# Side chains at a nanobody interface with a PqqD family chaperone

The target is an HPr-rel-A system PqqD family peptide chaperone from Saprospirales, possibly a single domain of it.

Target sequence: MPDDPKLPSQKAPAMKLNPNIALSESGFLFHASTGDSYTVNPTGLHILQLIRQERSIQEIEETLTETYDLGELQAKEDVHDYLQYLRQLKIVIDE

Starting nanobody (the binder, numbered sequentially along its chain): QVQLQESGGGLVQAGGSLRLSCAASGRTSGILAMAWFRQTPGKEREFVAAIIIVLDKTLYADSVKGRLTISRGNAKNTVSLQMNVLKPDDTAVYYCAAIVEEDGGLTRYWGQGTQVTVSS

Structure prediction before any mutation:
Amino acid sequence: MPDDPKLPSQKAPAMKLNPNIALSESGFLFHASTGDSYTVNPTGLHILQLIRQERSIQEIEETLTETYDLGELQAKEDVHDYLQYLRQLKIVIDE
Amino acid sequence: QVQLQESGGGLVQAGGSLRLSCAASGRTSGILAMAWFRQTPGKEREFVAAIIIVLDKTLYADSVKGRLTISRGNAKNTVSLQMNVLKPDDTAVYYCAAIVEEDGGLTRYWGQGTQVTVSS
Repeated sequence: MPDDPKLPSQKAPAMKLNPNIALSESGFLFHASTGDSYTVNPTGLHILQLIRQERSIQEIEETLTETYDLGELQAKEDVHDYLQYLRQLKIVIDE
Repeated sequence: QVQLQESGGGLVQAGGSLRLSCAASGRTSGILAMAWFRQTPGKEREFVAAIIIVLDKTLYADSVKGRLTISRGNAKNTVSLQMNVLKPDDTAVYYCAAIVEEDGGLTRYWGQGTQVTVSS
């Protein structure tokens, strides 16, 4: 009866970079909320750049599969694990 | 190795201003960021402000936005912290830090700190 959403991304958290971080093209990351700094390897940098470009999780998984010659299941697991880590550090935030 | 030297601390009345300076020397070519932290007795150092050198981008802790400004100083590898509308809560030892890329990792260097005391 009430509108069924025809939106495919209903309720899935939209991932975005925390606005309080700075990320260089070389993989240097500074987190202003904590004062912590990190280096990010090339694959992690690629994922972060795709998030900054507002790519969906599915688009990120597809990109990794194609770019790094990964199996589809492996790419999905690697992205989920990395996003979980980034979320715990508050480098990536939901909504 | 990088050495950091702070200056400009002191005693000021609430509502007043101070300008801190920090100069980096030594192997400065690897500096990725310079930052200010502060510490009150019995507490951990608290991030205040940073400038990310390769991005020419400044970042601030929420507690200091709008009152404190980090900028590059006139001399190479120098940063300043302009502190306006100072409050007693800003009383702390202020430390300069440099974040340096060395051997594929990050090393953080600290100055010795400069005391800022804001009287009511």

All structures and binding effects described here come from computation, not measurement.

## Round 1: L32→V and I99→E

With L32→V in CDR1 and I99→E in CDR3, predicted affinity is essentially unchanged, and the starting design remains the parent sequence.

The smaller valine still rests against the target's F28, as leucine did. The binder's I99 touches target residues F28, F30 and S37. Glutamate gives up F30 but keeps the other two and forms a hydrogen bond to S37, which may compensate for the lost hydrophobic contact.

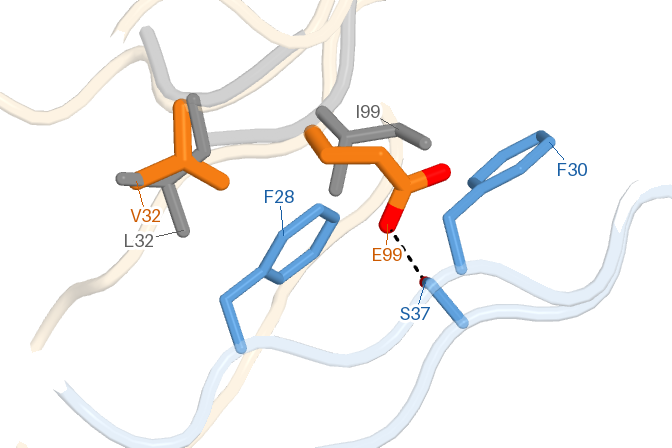
I99→E and L32→V beside target residues F28, F30 and S37, with old side chains in gray, new ones in orange and the target's residues in blue. In every panel, a dashed line is a polar contact in that particular model; the discussion ignores those that don't recur across predictions.

## Round 2: K57→E and D103→Y

Pairing K57→E in CDR2 with D103→Y in CDR3 leaves the design about level in the prediction. Neither mutation is kept.

The binder's K57 only grazes the target's I21 and A22, and glutamate grazes A22 alone. Binder position 103 has no persistent contact as either aspartate or tyrosine. Even large changes in charge or size can matter little at the margins of an interface.

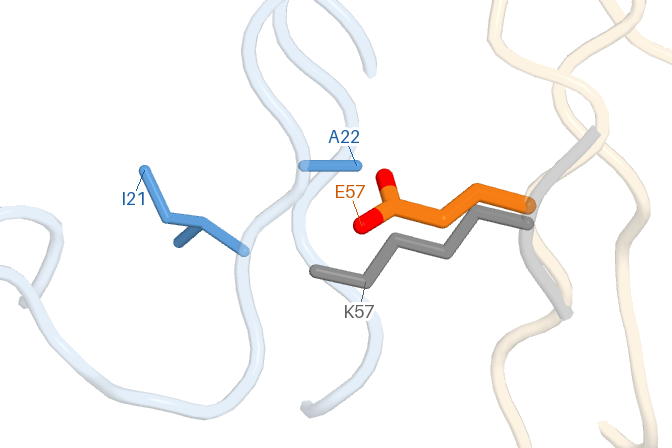
K57→E near the target's I21 and A22.

## Round 3: L32→E and M34→R

The CDR1 mutations L32→E and M34→R come out ahead in the prediction, and both enter the parent sequence.

Glutamate lies against the target's F28 just as leucine did, presumably using the nonpolar stem of its side chain. Neither methionine nor arginine at binder position 34 makes lasting contact with the target. The contacts therefore do not explain the gain, and neither mutation can claim it alone.

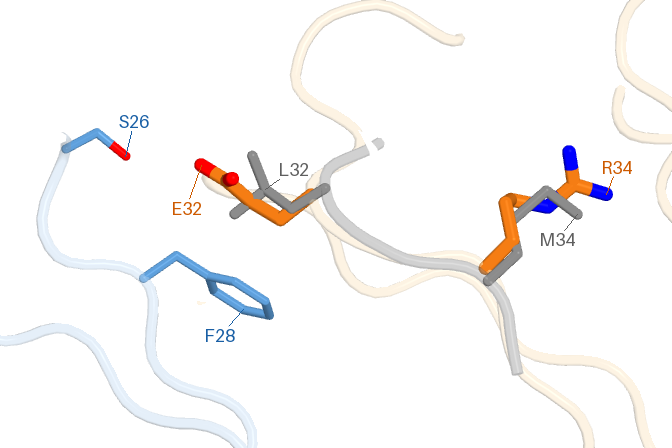
L32→E and M34→R, shown with the target's S26 and F28.

## Round 4: I99→L and R108→H

When CDR3 receives I99→L and R108→H, predicted affinity decreases sharply. The parent sequence stands.

Leucine retains the target's F28 and F30 but loses S37. The binder's R108 donates a hydrogen bond to the backbone of the target's G35, whereas the shorter histidine merely brushes S37. A backbone carbonyl is a fixed acceptor, so a donor needs the right reach. Losing this bond is a plausible cause, though the leucine may contribute.

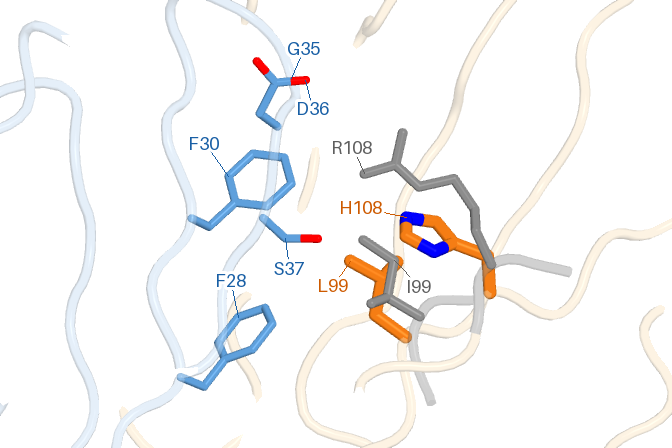
I99→L and R108→H with the target's F28, F30, G35, D36 and S37.

## Round 5: I52→V and L106→K

Predicted binding is much weaker with I52→V in CDR2 and L106→K in CDR3, and both are discarded.

The binder's I52 bridges the target's F28 and F30, but valine, one carbon smaller, reaches only F30. The binder's L106 covers target residues F28, S37, Y38 and T39, and lysine trades all this for a hydrogen bond to S37.

The whole binder also shifts. Its E32 and A33 leave the target's F28, and its F37 leaves the target's G35. Binder residues A33, F47 and V54 now meet the target's F30, N20 and F28, respectively. These new contacts apparently cannot replace the original fit.

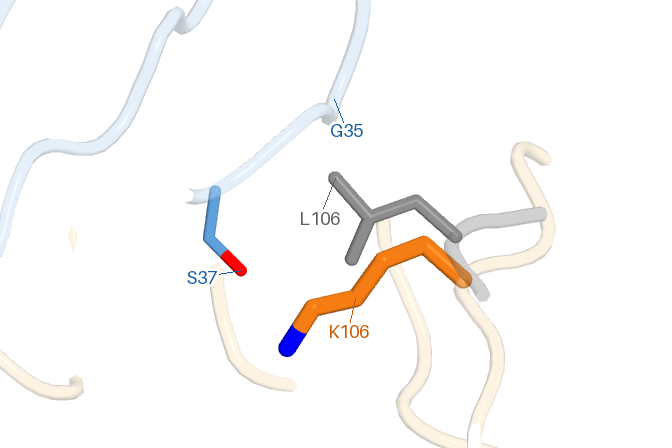
L106→K near the target's G35 and S37, with the old binder superimposed on the new pose.

## Round 6: E32→P and L106→G

A variant carrying E32→P in CDR1 and L106→G in CDR3 comes out far behind in the prediction and is dropped.

It has no reliable modelled placement on the target, so its contacts cannot be read. In the parent sequence, both residues touch the target's F28. Glycine removes the side chain that also covers the target's S37, Y38 and T39, while proline restricts the CDR1 backbone. Either could unsettle the complex.

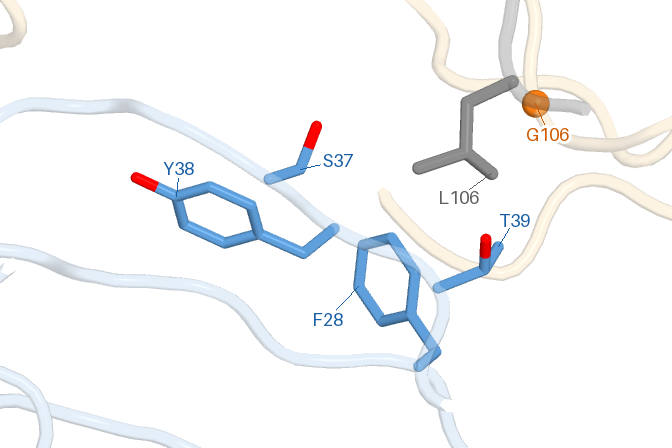
L106→G with the target's F28, S37, Y38 and T39, the variant overlaid on the parent's pose.

## Round 7: I52→Y and L55→D

Two CDR2 mutations, I52→Y and L55→D, bring a large decrease in predicted affinity. The parent sequence is retained.

How this variant would dock is uncertain. Tyrosine may be too bulky for the space isoleucine occupies against the target's F28 and F30. Aspartate puts a charge where the binder's L55 leans on the target's S24, and burying a charge generally costs energy.

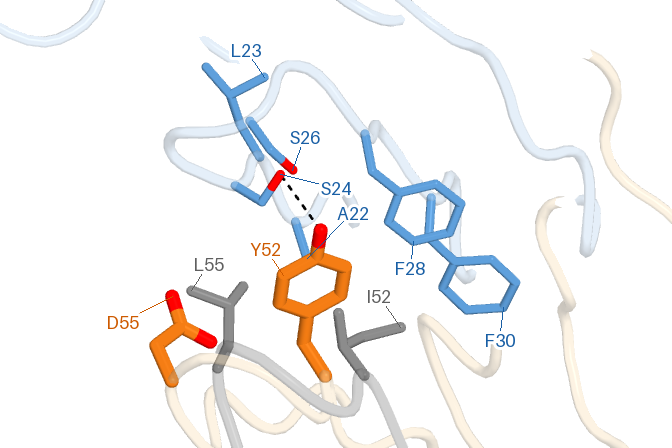
I52→Y and L55→D beside the target's A22, L23, S24, S26, F28 and F30.

## Round 8: I99→R and L106→Y

With I99→R and L106→Y in CDR3, predicted binding is far weaker, and neither is adopted.

No dependable binding arrangement emerges. Both original side chains touch the target's F28 and S37, and both replacements are larger, so crowding is a reasonable guess. Polarity alone is an unlikely explanation at binder position 99, since glutamate was tolerated there in round 1.

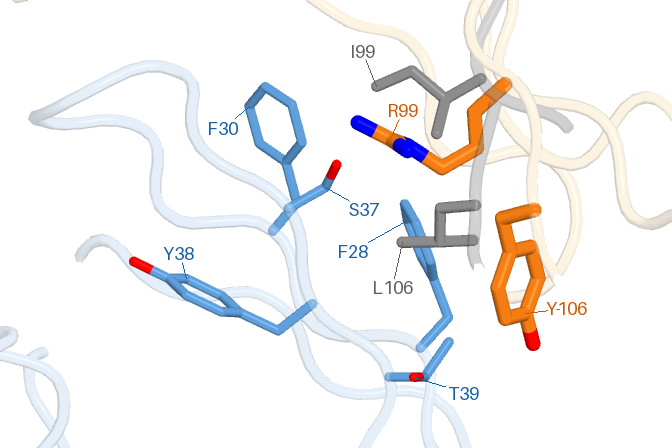
I99→R and L106→Y with the target's F28, F30, S37, Y38 and T39, the variant placed in the parent's pose.

## Round 9: E32→P and L59→I

Combining E32→P in CDR1 with L59→I in CDR2 puts the design far behind in the prediction, so the parent sequence stays.

Proline still touches the target's F28. The binder's L59 contacts the target's F30 and A32, but isoleucine holds only A32. Elsewhere, the binder's I99 also loses F30, while its L55 picks up the target's L23. Isoleucine branches closer to the backbone than leucine, which may spoil the fit around F30, although a backbone effect of proline cannot be excluded.

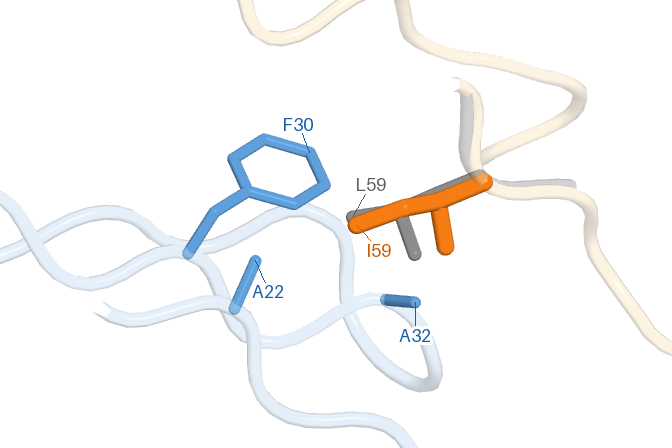
L59→I beside the target's A22, F30 and A32.

## Round 10: A33→F and L106→M

Predicted affinity decreases steeply on introducing A33→F in CDR1 and L106→M in CDR3. Neither is carried forward.

The variant cannot be positioned with confidence. The binder's A33 already reaches the target's F28 with just a methyl group, so a phenyl ring may have no room. Methionine keeps position 106 hydrophobic, but its flexible, unbranched chain may not reproduce leucine's fit against the target's F28, S37, Y38 and T39.

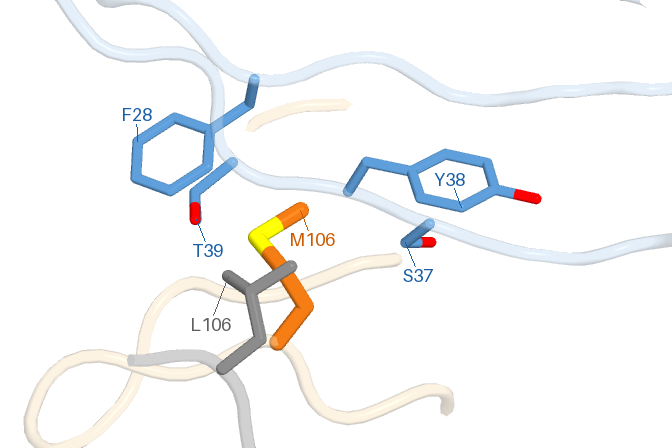
L106→M with the target's F28, S37, Y38 and T39.

## Round 11: E32→T and K57→H

E32→T in CDR1 together with K57→H in CDR2 makes predicted binding much weaker, and the pair is set aside.

The modelled complex is too uncertain to interpret. In the parent sequence, E32 touches the target's F28, and K57 skims the target's I21 and A22. These contacts do not account for so large a loss, especially as the binder tolerated valine, which is shaped like threonine, at 32 and glutamate at 57.

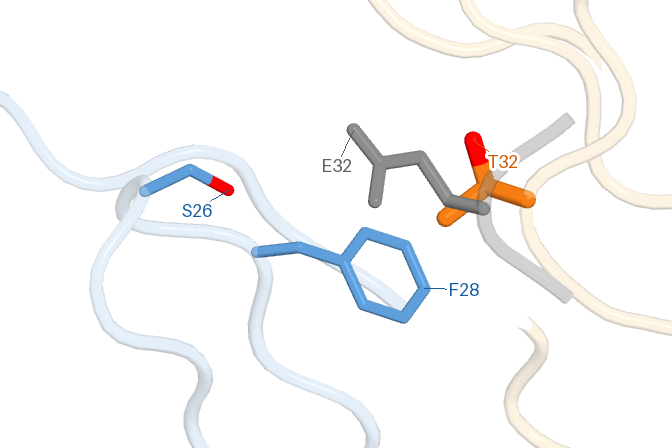
E32→T near the target's S26 and F28.

## Round 12: V54→M and I99→K

The design with V54→M in CDR2 and I99→K in CDR3 comes out far behind in the prediction. The parent sequence is unchanged.

No trustworthy pose is found. The binder's V54 only brushes the target's S24, whereas its I99 lies against the target's F28, F30 and S37. Lysine, like arginine earlier, may be a poor match there because of its length and positive charge, but the methionine's share of the loss is unknown.

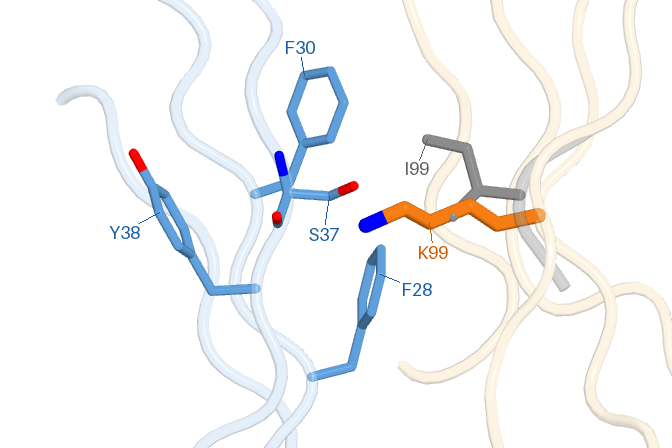
I99→K with the target's F28, F30, S37 and Y38, the variant superimposed on the parent's pose.

## Round 13: I52→R and L59→I

Placing I52→R and L59→I in CDR2 greatly decreases predicted affinity, and both are rejected.

The variant's position on the target is unresolved. Both original residues touch the target's F30. Arginine brings a long, charged side chain to a site that compact isoleucine shares with the target's two phenylalanines. Isoleucine at binder position 59 already lacked the F30 contact in round 9, so both changes may disturb the same patch.

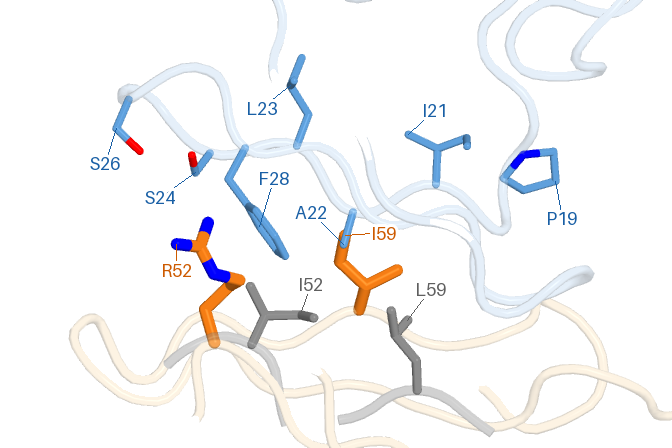
I52→R and L59→I, shown with target residues including A22, L23, S24, S26 and F28.

## Round 14: V54→S and K57→Q

With V54→S and K57→Q in CDR2, predicted affinity increases. Both mutations join the parent sequence.

Serine grazes the target's S24 as valine did, and glutamine keeps lysine's faint contact with the target's I21 and A22. Neutral polar side chains may suit these peripheral positions, where water probably has access. The unchanged contacts do not establish a cause, however, and the gain belongs to the pair.

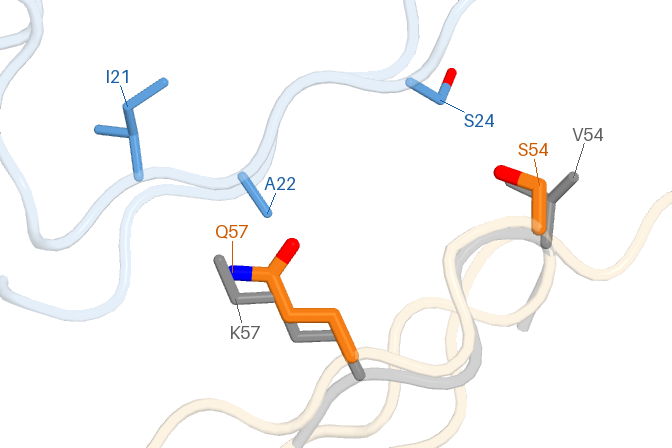
K57→Q and V54→S near the target's I21, A22 and S24.

## Round 15: L55→M and L106→V

Predicted binding is weaker with L55→M in CDR2 and L106→V in CDR3, so the parent sequence is kept.

Methionine holds the target's S24 and extends to its L23. The shorter valine keeps the target's F28 and S37 but no longer reaches Y38 or T39. The binder's E101 gains contact with T39, while its I99 loses S37. Reduced coverage of this target strand seems to outweigh the additions, though the two mutations are not separated.

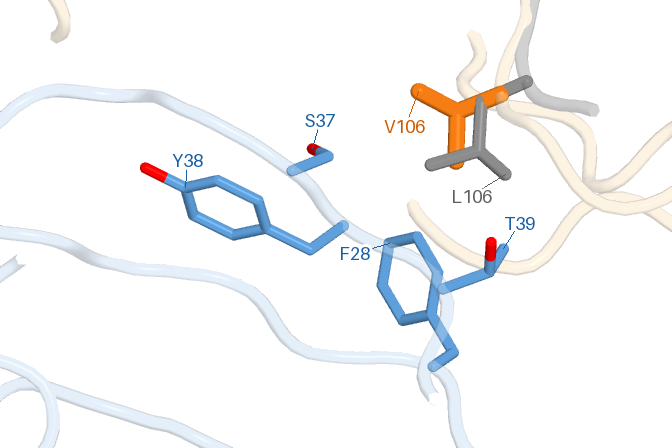
L106→V beside the target's F28, S37, Y38 and T39.

## Round 16: E32→Y and L106→T

E32→Y in CDR1 and L106→T in CDR3 leave the design far behind in the prediction, and neither is retained.

The variant finds no convincing placement. Tyrosine adds a bulky ring where glutamate meets the target's F28. Threonine is as short as valine and more polar, so it would probably cover the target's S37, Y38 and T39 less well than leucine does.

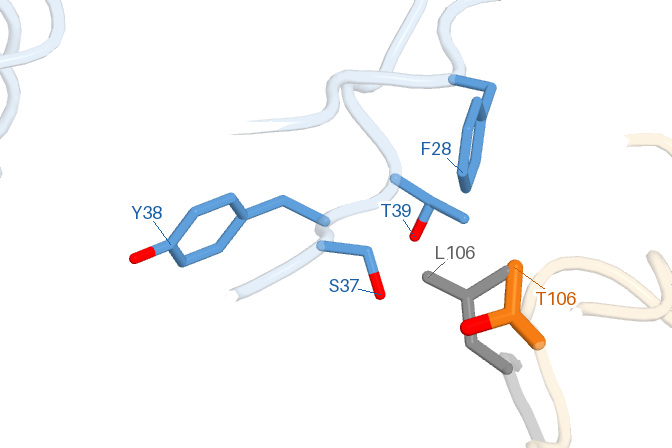
L106→T with the target's F28, S37, Y38 and T39, the variant laid over the parent's pose.

## The resulting design

The best design overall comes from round 14 and carries L32→E, M34→R, V54→S and K57→Q. Its predicted binding is much stronger than that of the starting nanobody, and its interface is modelled with moderate confidence.

Final sequence: QVQLQESGGGLVQAGGSLRLSCAASGRTSGIEARAWFRQTPGKEREFVAAIIISLDQTLYADSVKGRLTISRGNAKNTVSLQMNVLKPDDTAVYYCAAIVEEDGGLTRYWGQGTQVTVSS

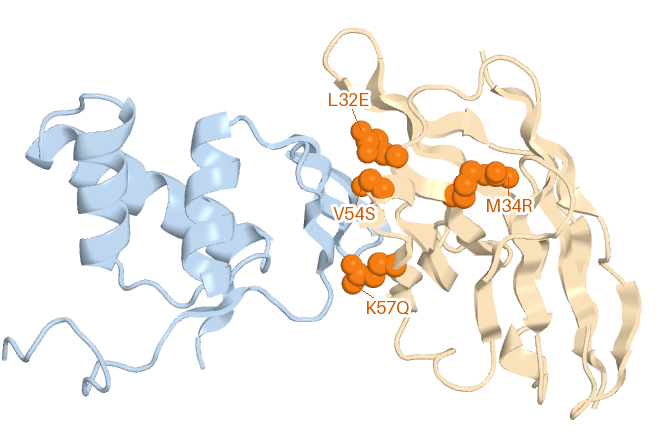
The whole final complex, with the target in pale blue, the binder in pale orange and side chains that differ from the start as orange spheres.

## What this target wants from a binder

The predictions favor a close hydrophobic fit around the target's strand residues F28 and F30. The binder's I52 and I99 touch both rings. Its E32, A33 and L106 meet F28, while its F47, A50 and L59 meet F30. Leucine is the preferred choice at binder position 106, where it also spans the target's S37, Y38 and T39. All six substitutes lost ground in the prediction, though always alongside a second mutation.

Around this core, the predictions favor keeping the binder's L55 against the target's S24, and its R108 as a long hydrogen-bond donor to the target's G35 backbone. The binder's framework residues F37 and F47 also cover G35 and were never varied. Predicted gains come from polar or charged pairs that preserve the core: E32 with R34, and S54 with Q57.

The predictions argue against enlarging binder positions 33 and 52, shortening 52, 106 or 108, and putting positive charge at 52, 99 or 106. Proline, threonine and tyrosine at 32 also appear only in disfavored variants. Even exchanges between leucine and isoleucine, at 59 and 99, accompany lost contacts and large predicted losses, suggesting that this surface selects for side-chain shape as well as hydrophobicity.